Fitting a minibinder to a carboxypeptidase regulatory-like domain

The surface this binder covers is a stretch of beta strands bordered by loops, on a carboxypeptidase regulatory-like domain-containing protein from Planctomycetaceae. The strands offer small side chains such as valine, alanine and threonine, while the loops add prolines, aromatic rings and charges. A 63-residue minibinder lies across it with two helices and their connecting loop. Every structure and binding outcome here comes from computation, with nothing measured at the bench.

Target sequence: MALIAGCGSVDSWTKSLPDTIEAGGYVTLNSVPVEGASVVFAPVDGKYAATGVTNSSGYFELKAFPSKSGAVPGNYKVGVMQTVQFDDSGKAFDPGEDSEHHDAATASVGWKNALPDRYKSPETSGLTASIPDGGTTEIKIELMP

Starting binder: MSEKEKEERELIEYLEDMRDMLNENLGPALKNGLADKALIKVYKILIKQFAEEFIEKLEKLAQ

In silico complex, binder last:
């Protein structure tokens, strides 16, 4: 049923949400997969950003919208950070690790970025990526200390 | 379950998904004090595009 043969404003039509395509890739630091890293893709020539978080293999899937997977094709600048808790010894604490390295008496004292800070923002990272119209799962985000 | 009730459930799920996406990205930046001007610009884009989708779903429910 067509509720409205719309005399709606031009703005309502120009705000249609775009389709997304499968997009993902891997984050490494010195060739080692980075787990639990937050990635943000800032559009260079488009309107839509995307974000993801890496799994235990360093793989991330991008989402532009909460309701569906994928991102809008285009060119992006990329930011990456890995926020971890640290203990009194300055050692990064990973809640998923075996407790033999971190007992209950070792208190977390704060949060820090476990990656070089230059990578945190798309504008300072020097990292770029392209998402083709057909999508990709092979975006490589290769970080150096 | 009626179509309207299904749409209401989907909208509640959307709010939970939006919360989770923000907690996975903006949350970490705030926790480690690294939310600078450039990074905040990207989060503003993300939040606006989430809001566009959310508003579309709200308008559908109001029909």
């Amino acid at each position: 049923m067509a509720l409205i043969a719309g005399c709606g404003s031009v703005d309502s039509w120009t705000k249609s949400l775009p389709d997304t395509i499968e997009a993902g890739g891997y984050v490494t630091l010195n060739s080692v997969p980075v787990e639990g890293a937050s990635v943000v893709f800032a559009p260079v020539d488009g309107k839509y950003a995307a974000t993801g978080v890496t799994n235990s293999s360093g793989y991330f899937e991008l989402k532009a919208f909460p309701s569906k997977s994928g991102a809008v094709p285009g060119n992006y600048k990329v930011g990456v950070m890995q926020t971890v808790q640290f203990d009194d010894s300055g050692k990064a604490f990973d809640p998923g690790e075996d407790s033999e390295h971190h007992d209950a008496a070792t208190a977390s004292v704060g949060w820090k970025n476990a990656l070089p800070d230059r990578y945190k923002s798309p504008e300072t990272s020097g990292l770029t990526a392209s998402i083709p119209d057909g999508g990709t799962t092979e975006i490589k985000i290769e970080l150096m200390p | 379950m009626s179509e309207k009730e299904k749409e209401e459930r989907e909208l509640i799920e959307y709010l939970e998904d939006m919360r989770d996406m923000l907690n996975e990205n903006l949350g970490p930046a705030l926790k480690n004090g690294l939310a600078d001007k450039a990074l905040i610009k990207v989060y503003k884009i993300l939040i606006k595009q989430f809001a566009e989708e959310f508003i579309e779903k709200l308008e559908k429910l109001a029909q």

Each round makes one swap in the best design so far, and the swap is carried forward only if the prediction improves. Target residues are always labelled as such, and all others belong to the binder.

What does L26P do in the first helix? Result: it is predicted to weaken binding. Neither leucine nor proline has a lasting contact with the target here. Proline cannot donate a helical backbone hydrogen bond, so it probably disturbs its neighbors: E24 and P28 lose their backbone hydrogen bonds to target S38 and T83, respectively.

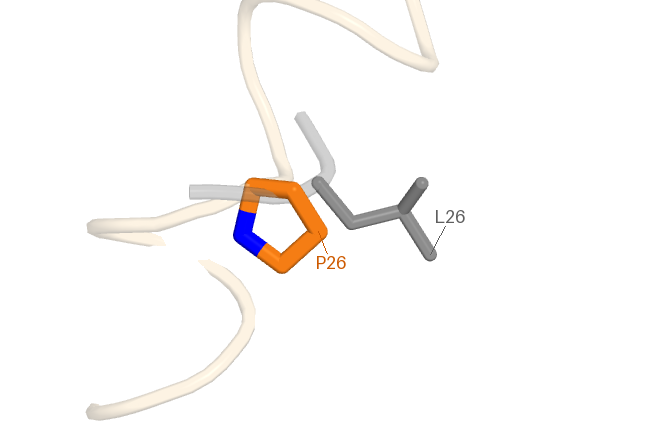
L26P, with no target residue near enough to draw; close-ups show the old side chain in gray, the new in orange and target residues in blue. Only one of the repeated predictions is pictured each time, with dashes for its possible hydrogen bonds; the description keeps to bonds found in a majority of the models.

How does N25P fare, one position earlier? Result: the predicted effect is negative. Asparagine rests against target T51, whereas proline only grazes target S38 and T51. The same neighboring hydrogen bonds disappear, again suggesting that proline distorts this part of the helix.

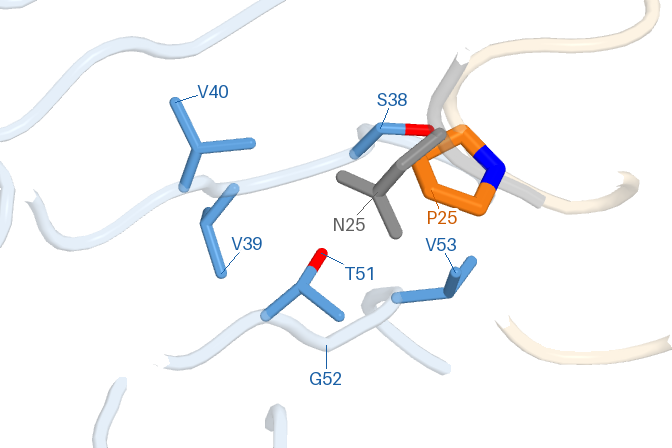
N25P beside target S38, T51, G52 and V53.

What happens with V42I in the second helix? Result: the swap is predicted to destabilize the complex. Valine nestles among target V40, A42 and P122, a nonpolar patch. Isoleucine is just as suited to nonpolar surroundings, yet it keeps only target A42, so its shape may fit less well.

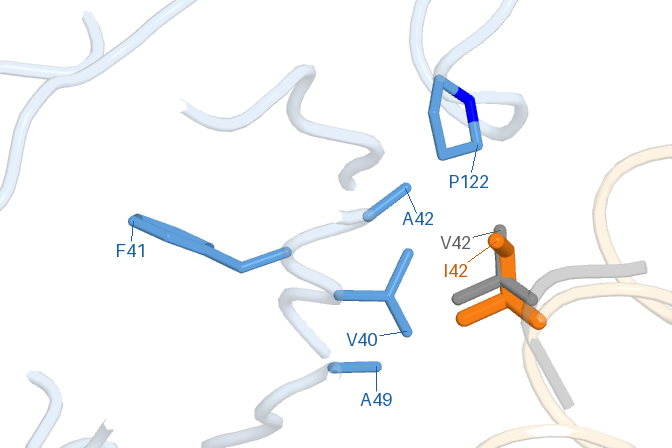
V42I among target V40, A42 and P122.

And a tyrosine at that position, V42Y? Result: predicted binding is about the same, and valine stays. Tyrosine gives up target P122 but keeps target V40 and A42, reaches target F41 and A49, and hydrogen bonds to the backbone of target A50. Size alone therefore does not explain the isoleucine result; a larger residue seems acceptable if it finds compensating contacts.

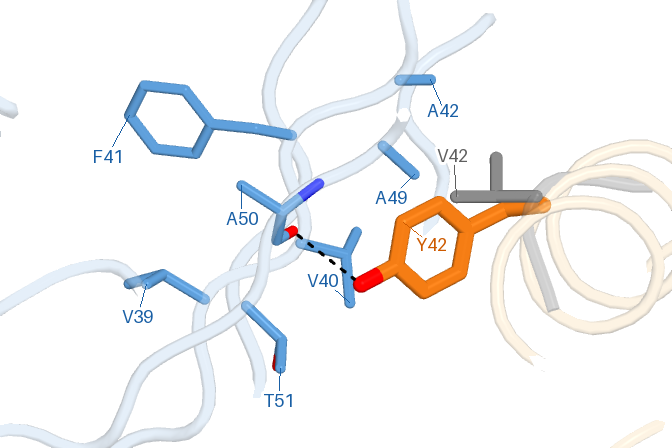
V42Y with target V40, F41, A42, A49 and A50.

What comes of enlarging a ring in the second helix with F50W? Result: a predicted loss. Tryptophan retains phenylalanine's contacts with target F65 and P66 and adds a hydrogen bond to the backbone of target A64. Elsewhere, however, M21 leaves target K63 and N25 leaves target T51. Accommodating the bigger ring may shift the first helix.

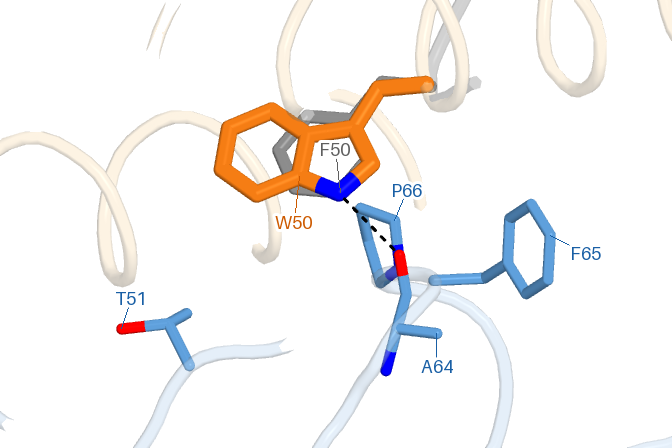
F50W next to target A64, F65 and P66.

What about a smaller side chain there, F50L? Result: the prediction is essentially unchanged, so phenylalanine remains. Leucine touches target P66 without reaching target F65. A moderately sized nonpolar residue against the proline appears to be enough.

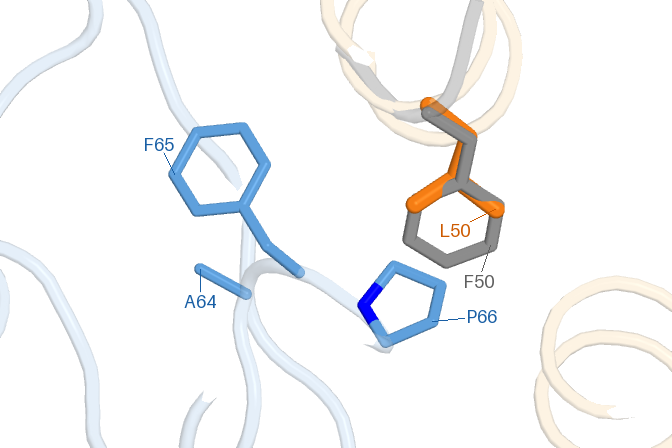
F50L facing target A64, F65 and P66.

How does the charge reversal E53K play out in the second helix? Result: it is predicted to weaken binding. Glutamate lies against target L17 and F65 and hydrogen bonds to target S67. Lysine keeps that packing and extends to target W13 and P18, but drops the hydrogen bond. The serine may prefer an acceptor, which lysine's side chain cannot supply.

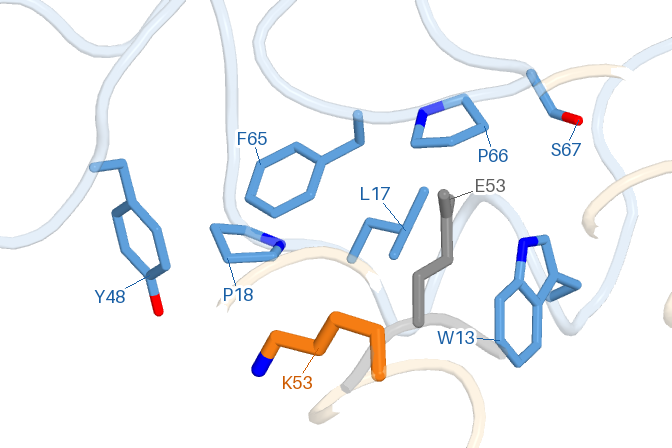
E53K near target W13, L17, P18, F65 and S67.

What does L34W do in the binder's connecting loop? Result: the predicted effect is negative. Leucine contacts target N113, D117 and K120. Tryptophan settles against target M81, T83, K112 and N113, preserving the backbone hydrogen bond to target K120. Farther away, D17 and M18 both lose target P66, so the bulky ring may tilt the binder.

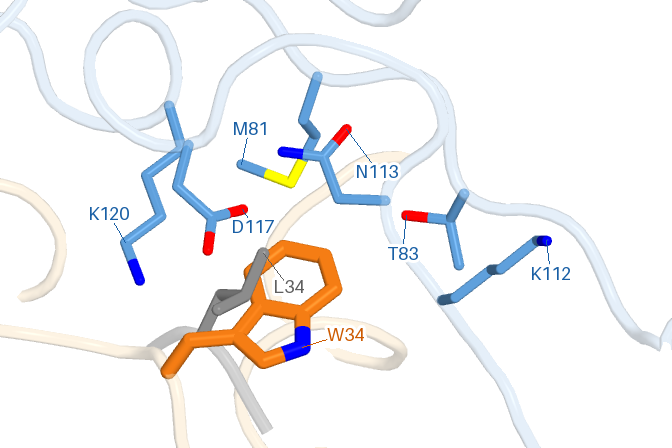
L34W among target M81, T83, K112, N113, D117 and K120.

What if the glutamate at position 53 becomes nonpolar, with E53L? Result: this is predicted to destabilize the complex. Leucine touches target W13 in place of target L17 and F65, and cannot hydrogen bond to target S67. Both replacements tried here lose that bond, which supports the idea that it matters.

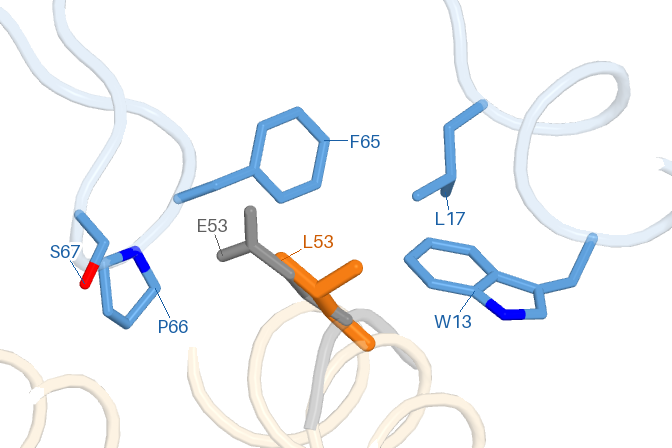
E53L with target W13, L17, F65 and S67.

How does N32H fare at the end of the first helix? Result: it is predicted to strengthen binding, and this becomes the best design so far. Asparagine hydrogen bonds to target T83 and touches target T83, W111 and K112. Histidine keeps only target W111, a plausible partner for its flat ring.

Along the helix, E24 lets go of target S38 and V53, while N25 gains hydrogen bonds to target S38 and the backbone of target G52. This reseating may contribute, but the same N25 bonds also appear with E53L, so they cannot be the whole explanation.

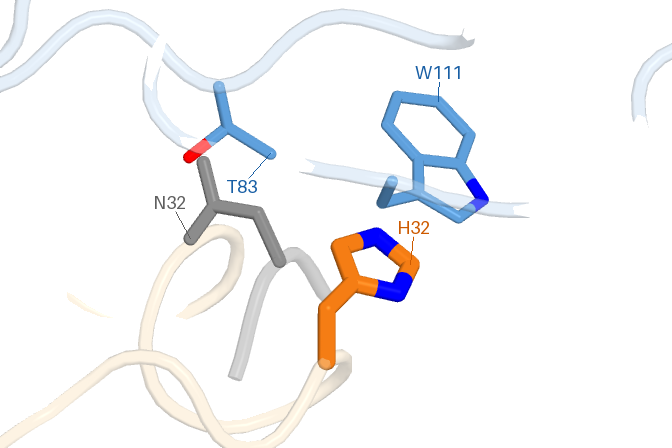
N32H beside target T83 and W111, with the old binder laid onto the new pose.

With H32 in place, what does F50W do? Result: a large predicted loss. Phenylalanine now touches only target P66, and tryptophan adds target F65 and the hydrogen bond to the backbone of target A64. Meanwhile E53 loses its bond to the backbone of target S67. In both backgrounds, the larger ring seems to gain local contacts at a cost elsewhere.

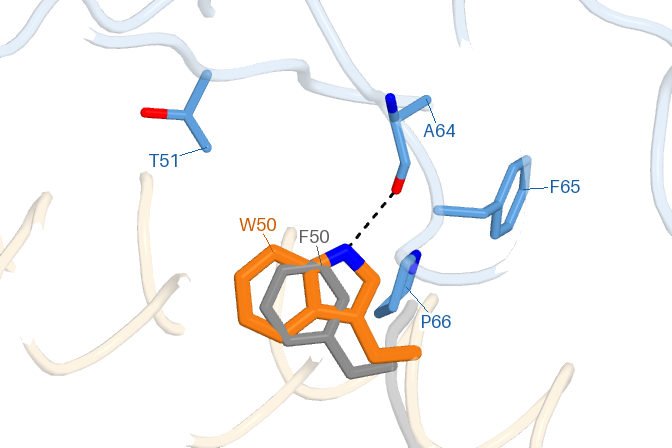
F50W in the H32 design, near target A64, F65 and P66.

What follows from K41Y in the second helix? Result: the predicted effect is strongly negative. Neither residue holds a steady contact with the target. Nearby, A38 parts from target E123 and L39 from target K120, but other contacts form, and the size of the effect remains unexplained.

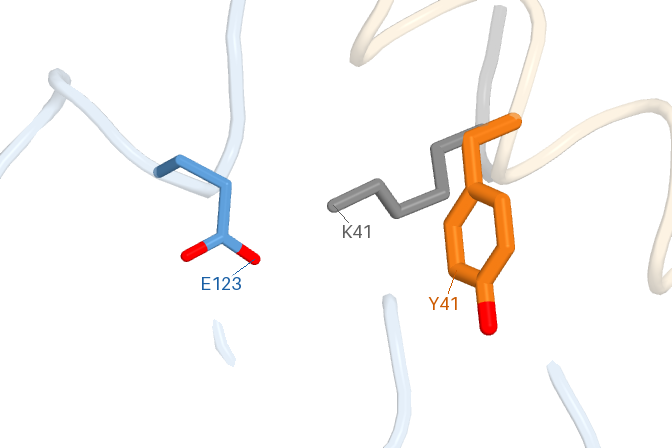
K41Y with target E123.

How does the first helix respond to N25V? Result: the swap is predicted to weaken binding. In this design, asparagine hydrogen bonds to target T51 and the backbone of target G52, while its own backbone bonds to target S38. Valine merely leans on target T51. As with proline, removing the polar amide appears to leave a poorer match for these strands.

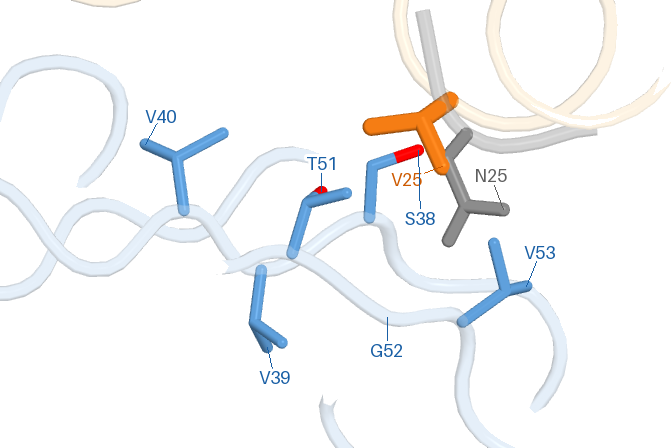
N25V beside target S38, T51, G52 and V53.

What is the effect of M18Q, also in the first helix? Result: it is predicted to destabilize the complex substantially. Both side chains touch target P66, but glutamine's polar amide is probably a poorer partner for the proline ring than nonpolar methionine. The second helix also loses contacts, including that between V42 and target A42.

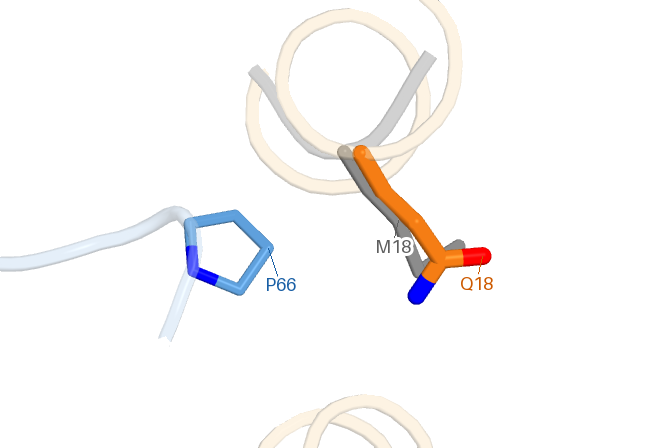
M18Q against target P66.

What about reversing the charge next door, with D17K? Result: a predicted loss. Aspartate and lysine both contact target P66. Elsewhere, D36 gains a salt bridge to target K120 while A38 loses target E123. These contacts offer no clear reason for the outcome.

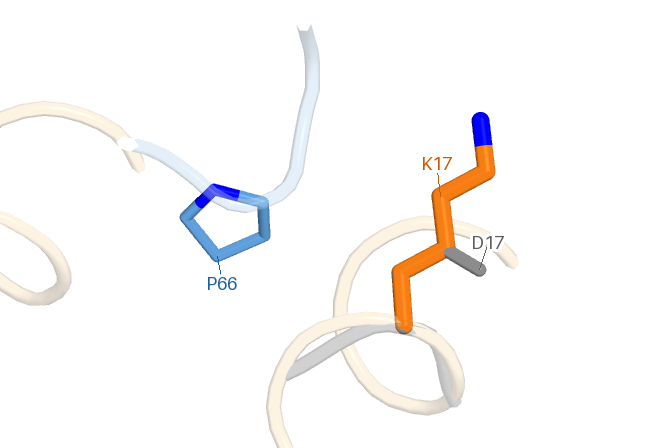
D17K alongside target P66.

What does L46A do in the middle of the second helix? Result: it is predicted to weaken binding sharply. Leucine spans target A49, A50 and T51, while alanine only brushes target A49. Because those target side chains are short, the binder probably has to provide the bulk that fills the space between the proteins.

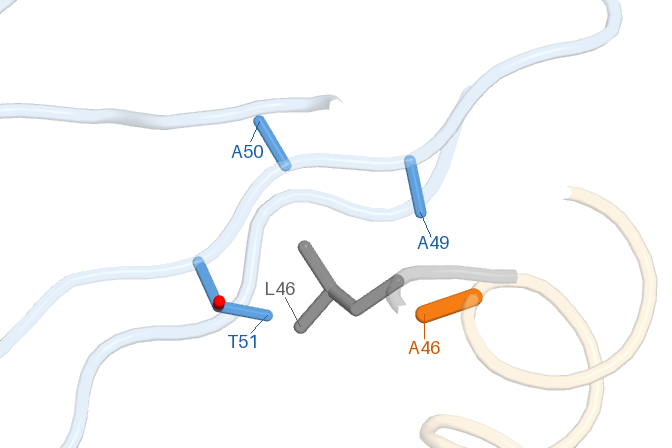
L46A over target A49, A50 and T51.

How does Q49Y fare one turn farther along? Result: the predicted effect is strongly negative. Glutamine lies against target Y48, A49 and F65 and hydrogen bonds to the backbones of target A49 and A64. Tyrosine contacts target L17, Y48 and F65 but makes no such bonds. An amide can both donate and accept, and the ring apparently cannot replace that bridge between loops.

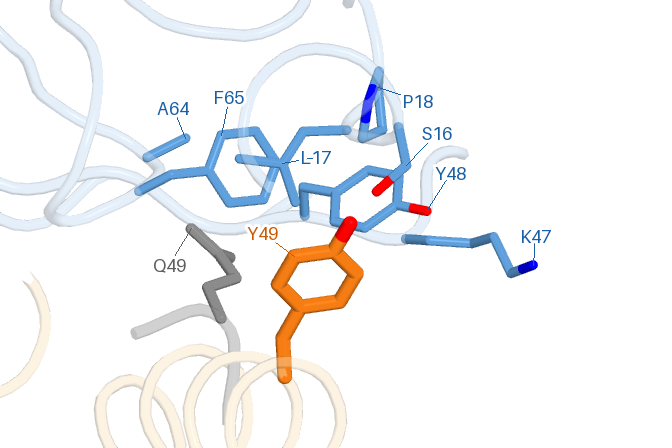
Q49Y among target L17, Y48, A64 and F65.

What happens with E24M in the first helix? Result: a large predicted loss. Glutamate hardly reaches target V53, whereas methionine rests on it and makes a backbone hydrogen bond to target S38. Its neighbor N25, however, loses its hydrogen bonds to target S38 and G52. The swap may undo the seating that arrives with H32.

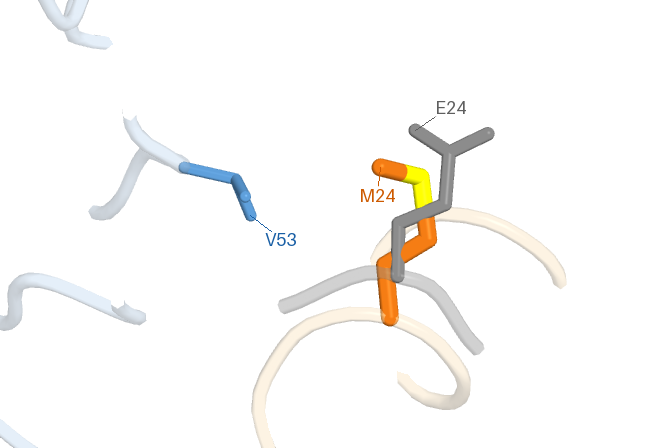
E24M next to target V53.

What comes of removing a hydroxyl from the first helix with Y14F? Result: it is predicted to stabilize the complex, and the swap is kept. Tyrosine touches target P66 and S67, and phenylalanine retains only the proline. N25 picks up target V53 and loses its hydrogen bond to target G52. A fully nonpolar ring may suit target P66 better, though the contacts do not settle the cause.

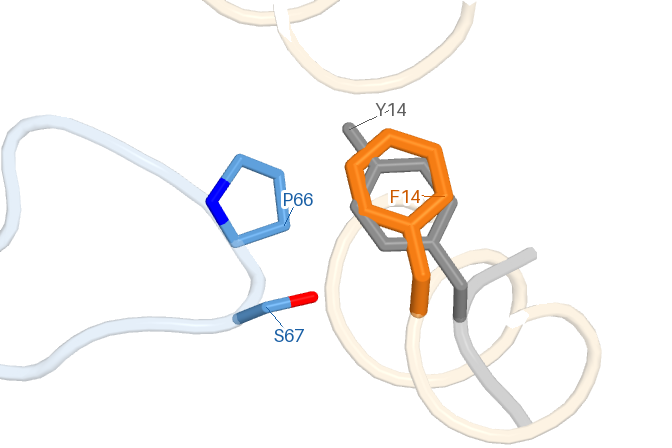
Y14F beside target P66 and S67.

The best design overall carries N32H and Y14F. Together they give a large predicted gain over the start, with a confidently modelled interface.

Final binder: MSEKEKEERELIEFLEDMRDMLNENLGPALKHGLADKALIKVYKILIKQFAEEFIEKLEKLAQ

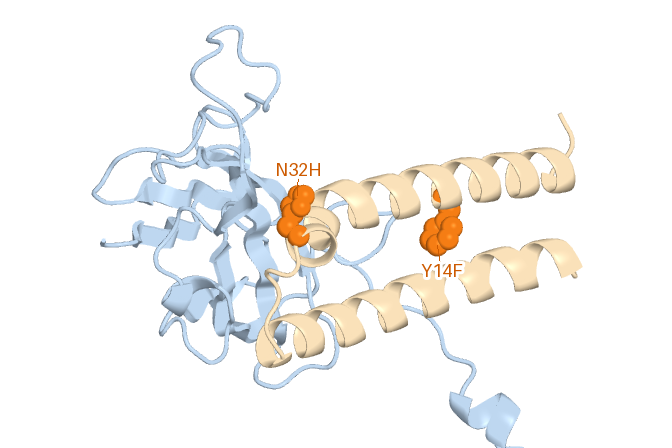
The whole final complex, with the target in pale blue, the binder in pale orange and the side chains from Y14F and N32H as orange spheres.

What does this target want from a binder? The predictions favor nonpolar cover around target P66: phenylalanine at binder position 14, methionine at 18, and phenylalanine or leucine at 50. They also favor leucine's reach at position 46, over target A49 to T51. Position 42 accepts valine or tyrosine against target V40 and A42. Around the binder's turn, histidine is preferred at 32, beside target W111, and leucine at 34.

The favored polar residues are those with specific partners: N25 bonding to target S38 and T51, Q49 bridging the backbones of target A49 and A64, and E53 bonding to target S67.

The predictions argue against trading those hydrogen bonds for packing, putting proline at 25 or 26, using tryptophan at 34 or 50 or isoleucine at 42, making position 18 polar, or shrinking position 46. They also favor keeping D17, E24 and K41 over the replacements tried, a reminder that a residue with little direct contact can still matter to the modelled complex.